A tryptophan on one helix of the target, a putative SnoaL-like aldol condensation-catalyzing enzyme from Acidobacteriaceae, was the landmark of this site. Hydrophobic side chains lay around it, with charged residues and a polar loop farther along. A 65-residue helical minibinder lay across this surface, mainly by its third helix. All structures and binding effects described here were computed, and none was measured.

Target sequence: MSEENKRAAIAYFEKAINEFDTDTAIALHGGKHYKQHNPLIEDDWAGLKKFVGWLRDNHPEGRLHIKRAFADGDFVLLHSEWVRTPGERGEAVVDIVRFEDGKIVEHWDVVQPIPENPKNNNTMF

Starting binder sequence: VKPDLDALSRRYGEDPMAQYLIARARALQRQRAATPDSNEAENADIDREYDFALDQLMFSLAMLQ

In silico complex, binder last:
């Protein structure tokens, strides 16, 4: 179950963010309700659709590169890099989603710009 | 092209999230102005943070419309 939830979360983010296709992502992986904890995004699926629509319109070459994912109980955490334009420095992203009955019902995130001059050469990934 | 933060602050003066994000952008502008041009690495990091702050601001303002 937790391993299947991890695979579903990866597929969900690929569809919604990298294909800008929230309708399909929600139909396949979304629960009846969706509680959003990003303070810039309105609650429920409508808020997600507005956010992804804005990403598509403003950053059409944007890509989320999922580096690793972890599942524990009903939660899946994804550690990713978001790049708005190929070749540009991006942001480090942690997304957390909660599942009910194999469907995504809740989301949190933390986003940090990748600095130009890090103190080590290990990257943020 | 940088947005006119003073104009945006006046236009969205009653929206606390917009004011918070504008304040973050202004703080980075002040930090940039206080850093000598010869500190290229430091300036690049400040410019990176500013770009991120502007992206969040522009998204937030778009959701108000």
């Amino acid at each position: 179950m937790s391993e299947e939830n991890k695979r579903a979360a990866i597929a969900y983010f690929e569809k919604a963010i990298n294909e800008f296709d929230t309708d399909t992502a929600i139909a396949l992986h979304g629960g009846k309700h969706y509680k959003q904890h990003n303070p810039l995004i309105e609650d429920d699926w409508a808020g997600l659709k507005k956010f992804v629509g804005w990403l598509r319109d403003n950053h059409p070459e944007g890509r989320l590169h999922i580096k690793r994912a972890f599942a524990d109980g009903d939660f899946v955490l994804l550690h990713s890099e978001w790049v708005r334009t190929p070749g540009e420095r991006g942001e480090a992203v942690v997304d957390i989603v909660r599942f009910e009955d194999g469907k995504i019902v809740e989301h949190w995130d933390v986003v940090q710009p990748i600095p130009e001059n890090p103190k080590n050469n290990n990257t943020m990934f | 092209v940088k947005p006119d933060l003073d104009a945006l602050s006046r236009r969205y003066g009653e929206d606390p999230m917009a004011q918070y994000l504008i304040a973050r952008a202004r703080a980075l502008q002040r930090q940039r102005a206080a850093t000598p041009d010869s500190n290229e690495a430091e300036n690049a990091d400040i410019d990176r943070e500013y770009d991120f702050a502007l992206d969040q601001l522009m998204f937030s303002l778009a959701m108000l419309q």

Each step mutated the best design so far and was compared with it.

## Step 1: position 45

Binder aspartate 45, which hydrogen-bonded to the backbone of target Glu116 and Asn117, was changed to glutamine. The design ranked worse. Glutamine touched target Pro115 and kept the Glu116 bond but lost the one to Asn117. A short carboxylate probably fitted this loop's backbone better than a longer, neutral amide.

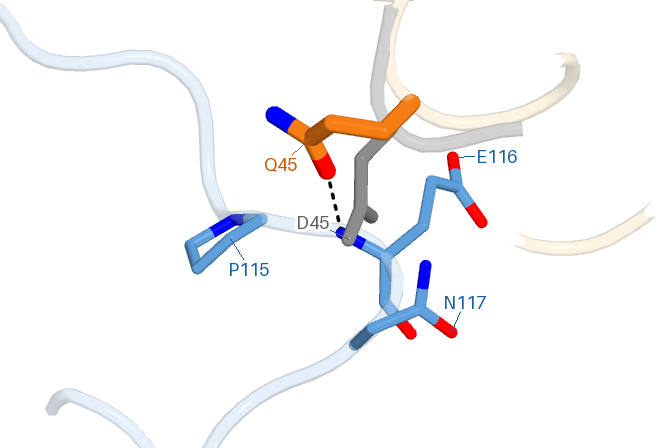
Aspartate 45 to glutamine near Pro115, Glu116 and Asn117, with the old side chain gray, the new one orange and target residues blue. Each close-up shows one of several predicted models, with close polar atoms joined by dashes; the description keeps to bonds found in a majority of the models.

## Step 2: position 48

Binder arginine 48 was mutated to leucine. The arginine had formed a salt bridge with target Glu91, bonded to the backbone of Arg89 and Gly90, and touched Pro113, but sat near the like-charged Arg84. Predicted affinity fell. Leucine rested against target Arg89, and the binder gained bonds there while losing those to Asn117, suggesting an unfavorable shift of the helix.

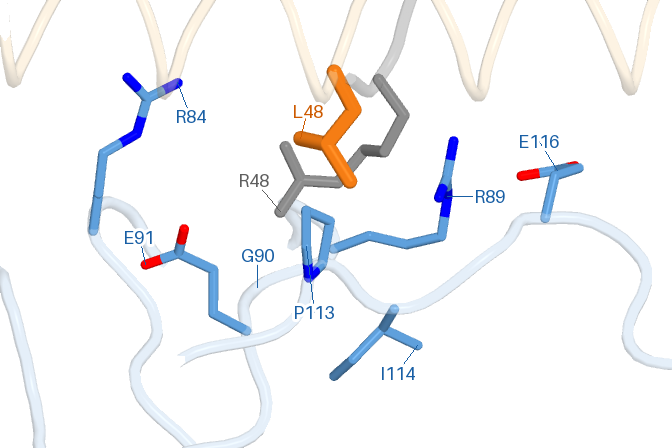
Arginine 48 to leucine, with target Arg84, Arg89, Glu91 and Pro113.

## Step 3: position 51

The mutation of binder aspartate 51 to tyrosine replaced a salt-bridge partner of target Arg84. Its predicted effect was strongly negative. The ring lay against Arg84, and the binder's hydrogen bonds to target Asn117 disappeared. Aromatic packing apparently could not replace the charge pair.

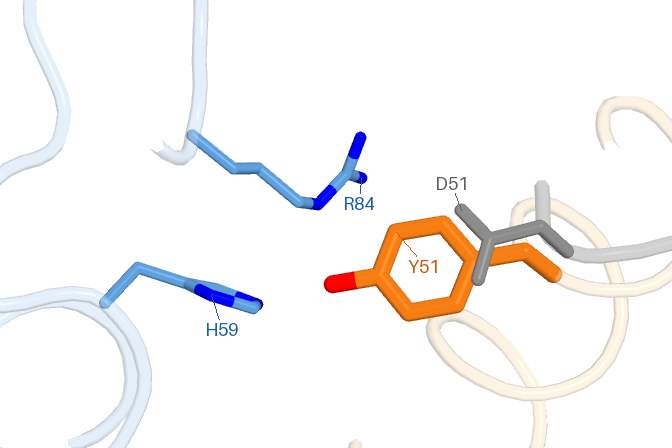
Aspartate 51 to tyrosine, with target His59 and Arg84.

## Step 4: position 48

Binder arginine 48, paired with target Glu91 and close to Arg84, was changed to valine. This design ranked better and was carried forward. Valine only grazed target Arg89, Pro113, Ile114 and Glu116. Leucine had also removed the repulsion from Arg84, so size probably mattered too: the smaller valine left neighboring contacts intact.

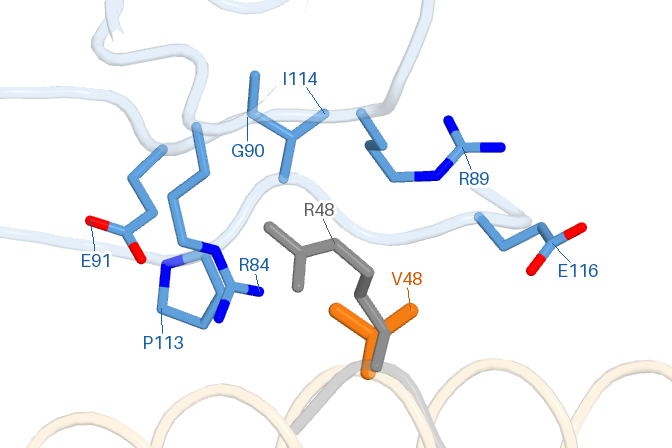
Arginine 48 to valine, with target Arg84, Arg89, Pro113 and Glu116.

## Step 5: positions 1, 26, 44 and 58

This step changed binder valine 1 to asparagine, arginine 26 to lysine, alanine 44 to serine and methionine 58 to asparagine. Ala44 had rested on target Glu116 and Met58 had brushed Trp54; the others had no stable contact. Predicted affinity rose, and all four were kept. The serine hydroxyl bonded to target Glu116 and Asn117, a plausible benefit, though no mutation was tested alone.

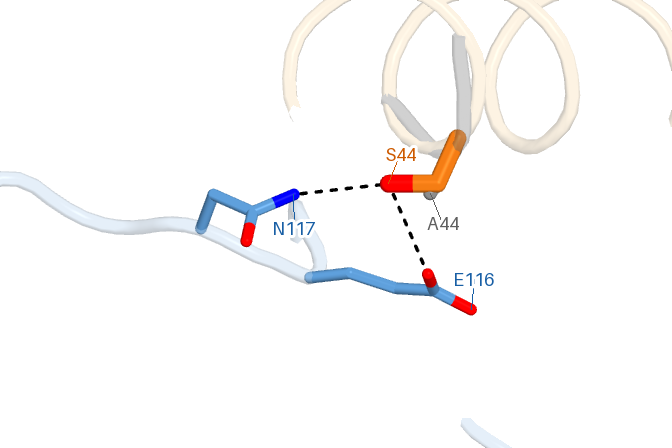
Alanine 44 to serine, with target Glu116 and Asn117.

## Step 6: position 24

On the binder's second helix, arginine 24, which had no lasting target contact, was changed to lysine. The design ranked worse. Lysine made no contact either, yet binder Ser44 lost its bond to target Asn117. The contacts did not reveal how these events were linked.

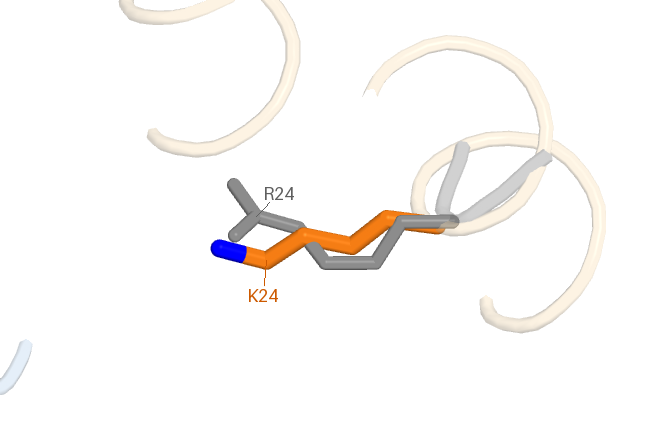
Arginine 24 to lysine, with no target residue close enough to draw.

## Step 7: position 45

Binder aspartate 45, still hydrogen-bonded to target Glu116 and Asn117, was mutated to tryptophan. Predicted affinity fell sharply, and the binder could not be placed reliably. The bulky indole probably crowded the loop and could not accept hydrogen bonds as the carboxylate had.

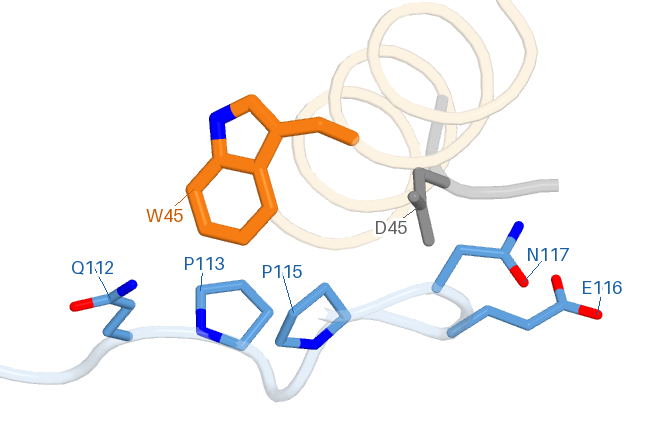
Aspartate 45 to tryptophan, with target Pro113, Pro115, Glu116 and Asn117.

## Step 8: position 62

Binder alanine 62, in glancing contact with target Trp54, was changed to isoleucine. The result ranked far worse, with no dependable binding arrangement. There may have been too little room beside the tryptophan for a larger, branched side chain.

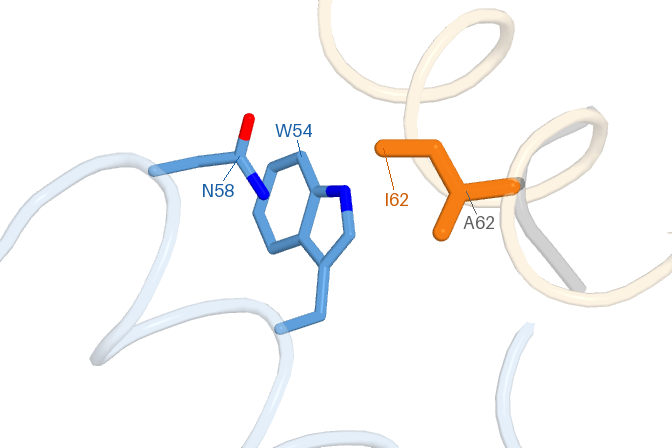
Alanine 62 to isoleucine, with target Trp54 and Asn58.

## Step 9: position 59

The mutation of binder phenylalanine 59 to leucine altered a residue nestled among target Leu40, Ile41, Phe51 and Trp54. The predicted effect was negative. Leucine no longer reached Ile41, and binder Met63 left Trp54 to touch target Ile41 and Glu42. The smaller side chain seemed to underfill the pocket.

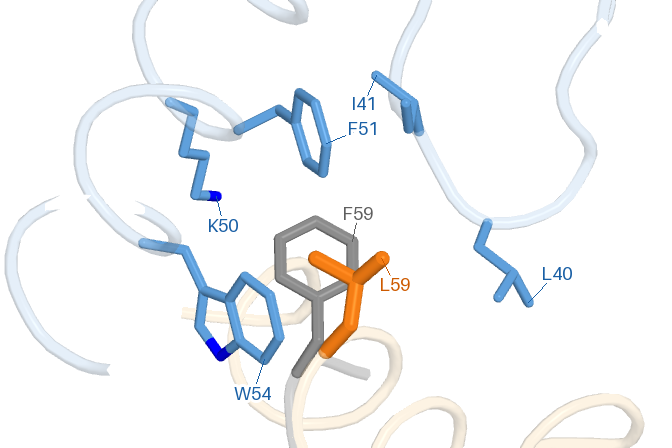
Phenylalanine 59 to leucine, with target Leu40, Ile41, Phe51 and Trp54.

## Step 10: positions 17, 44, 58 and 60

The binder mutations were methionine 17 to isoleucine, serine 44 to alanine, asparagine 58 to glycine and serine 60 to valine. Met17 had lain against target Pro39 and Leu40, Ser44 had bonded to Glu116 and Asn117, Asn58 had skimmed Trp54, and Ser60 had no regular partner.

The design ranked about the same and was not kept. Val60 gained packing on target Leu40, while Ile17 made only faint contact and Ala44 lacked the serine's hydrogen bonds. Gains and losses may have canceled.

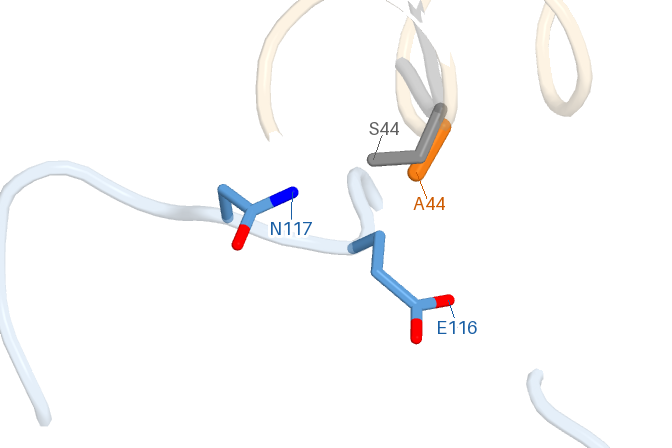
Serine 44 to alanine, with target Glu116 and Asn117.

## Step 11: positions 17, 39, 58 and 64

This step changed binder methionine 17 to isoleucine, asparagine 39 to aspartate, asparagine 58 to serine and leucine 64 to alanine. Only Met17, on target Pro39 and Leu40, had made firm contact. Predicted affinity dropped steeply. Ile17 again sat loosely, and binder Ser44 lost its bond to target Asn117. Since the unchanged ranking in step 10 also involved Ile17, these contacts left the size of the drop unexplained.

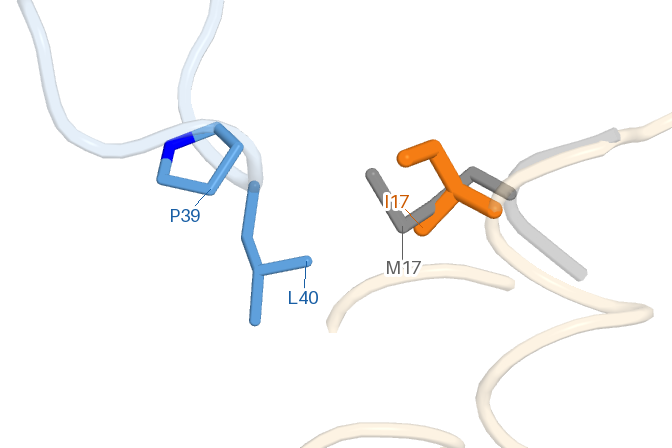
Methionine 17 to isoleucine, with target Pro39 and Leu40.

## Step 12: position 60

Binder serine 60, without a stable target partner, was changed to valine on its own. The predicted effect was positive, and this became the best design so far. Valine packed against target Leu40, probably extending the hydrophobic patch around binder Phe59. That apparently outweighed a closer approach of binder Asp55 to the like-charged target Glu91.

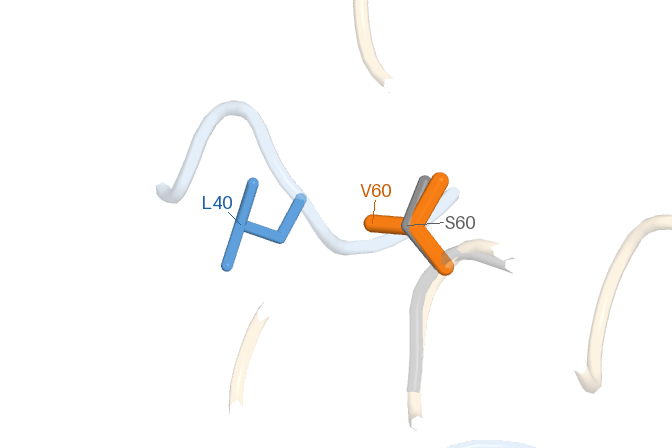
Serine 60 to valine, with target Leu40.

## Step 13: position 13

In a binder loop with glycine 13 clear of the target, the mutation was glycine 13 to alanine. Predicted affinity was essentially unchanged, and glycine was retained. The added methyl group found no partner on the target.

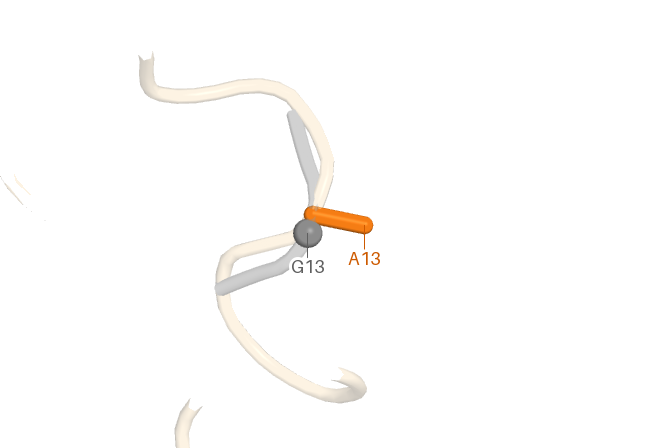
Glycine 13 to alanine, with no target residue near enough to show.

## Step 14: positions 21, 44, 56 and 59

The binder received leucine 21 to serine, serine 44 to histidine, glutamine 56 to glycine and phenylalanine 59 to alanine. Leu21 had grazed target Leu40 and Gln56 had packed on it, Ser44 had bonded to Asn117, and Phe59 had filled the pocket beside Trp54.

The variant ranked far worse, and its position on the target became uncertain. Stripping away hydrophobic packing was a likely cause, although the individual mutations could not be separated.

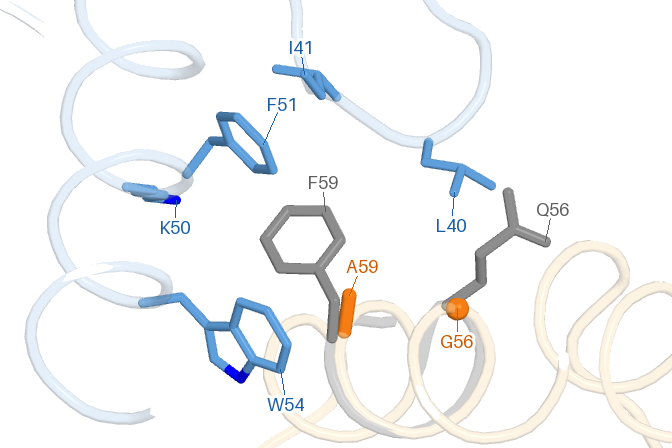
Phenylalanine 59 to alanine and glutamine 56 to glycine, laid onto the earlier design's pose, with target Leu40, Ile41, Phe51 and Trp54.

## Step 15: position 40

Binder glutamate 40, which made no consistent target contact, was mutated to threonine. The predicted effect was neutral, so glutamate stayed. Threonine also remained clear of the target, suggesting that this charge contributed little.

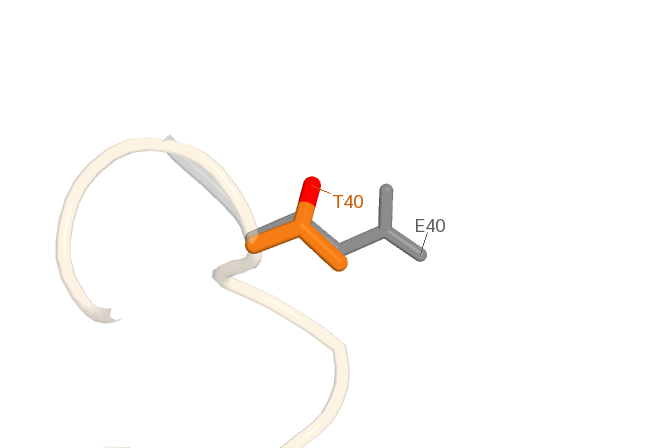
Glutamate 40 to threonine, with no target residue within drawing range.

## Step 16: positions 44, 49, 52 and 59

This step combined binder serine 44 to threonine, glutamate 49 to serine, phenylalanine 52 to glutamate and phenylalanine 59 to alanine. Ser44 had bonded to target Asn117, Glu49 had brushed Pro113, Phe52 had covered Glu91, Val111 and Pro113, and Phe59 had occupied the Trp54 pocket.

Predicted affinity fell greatly, and no trustworthy complex emerged. Losing both rings and placing an acid near target Glu91 could each have contributed.

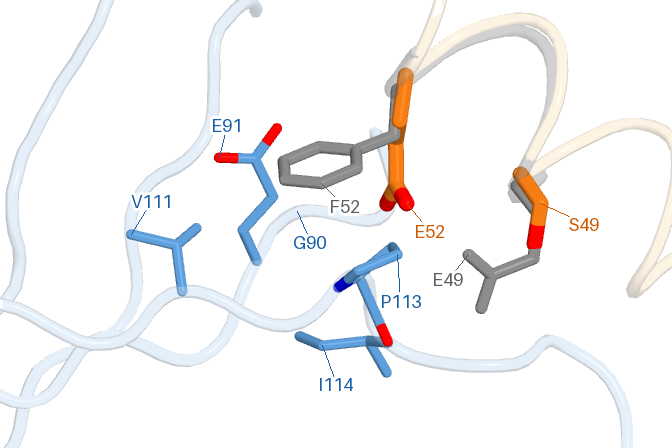
Phenylalanine 52 to glutamate and glutamate 49 to serine, laid onto the earlier design's pose, with target Glu91, Val111 and Pro113.

## Step 17: position 59

Binder phenylalanine 59 to leucine was tried again, now beside Val60. The ring had still touched target Leu40, Ile41, Phe51 and Trp54. Once more the design ranked worse. Leucine again missed Ile41, and binder Asp45 slipped from target Pro115. The neighboring valine evidently did not compensate for the smaller side chain.

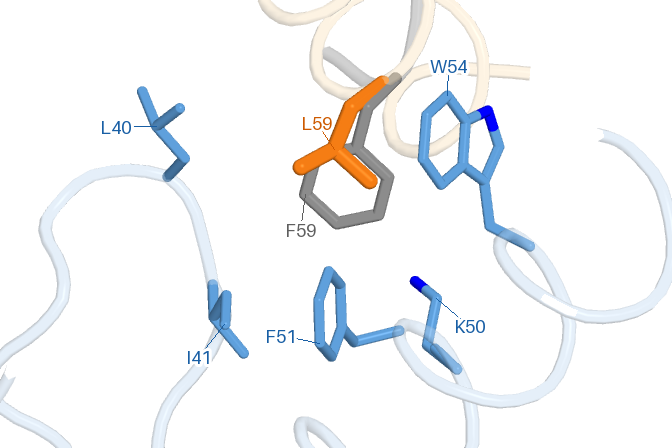
Phenylalanine 59 to leucine, with target Leu40, Ile41, Lys50, Phe51 and Trp54.

## Step 18: position 52

Binder phenylalanine 52, lying over target Glu91, Val111 and Pro113, was changed to isoleucine. The predicted effect was negative. Isoleucine lost Val111, and the binder exchanged its hydrogen bonds to target Asn117 for bonds to Arg89. The broad ring probably helped hold the helix in position.

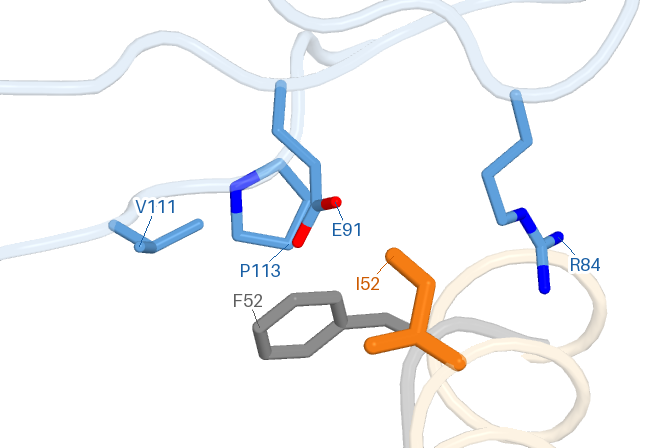
Phenylalanine 52 to isoleucine, with target Glu91, Val111 and Pro113.

## The best design and what the target favored

The best design came from step 12 and carried the mutations of steps 4, 5 and 12. It ranked far better than the start, with a confidently predicted interface.

Final binder sequence: NKPDLDALSRRYGEDPMAQYLIARAKALQRQRAATPDSNEAENSDIDVEYDFALDQLNFVLAMLQ

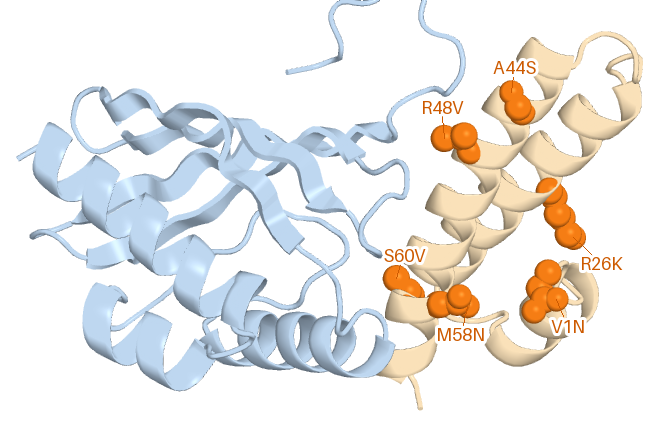
The whole final complex, with the target pale blue, the binder pale orange and side chains that differ from the start as orange spheres.

The predictions favored two aromatic anchors on the binder: Phe59 in the pocket of target Leu40, Ile41, Phe51 and Trp54, and Phe52 over target Val111 and Pro113. A small hydrophobic valine at binder position 60 added packing on target Leu40. Binder Met17, Gln56 and Met63 bordered the pocket but were never changed alone.

On the polar side, they favored short acids, with binder Asp45 bonded to the backbone of target Glu116 and Asn117, and binder Asp51 paired with target Arg84. Binder Asp55 also met Arg84 but went untested, and the benefit of Ser44 was never isolated. At binder position 48, compact valine was preferred to arginine or leucine.

The changes to avoid, by these predictions, were shrinking either phenylalanine, replacing Asp45 or Asp51 with larger neutral residues, adding bulk at binder position 62, and disturbing the hydrogen bonds to target Asn117.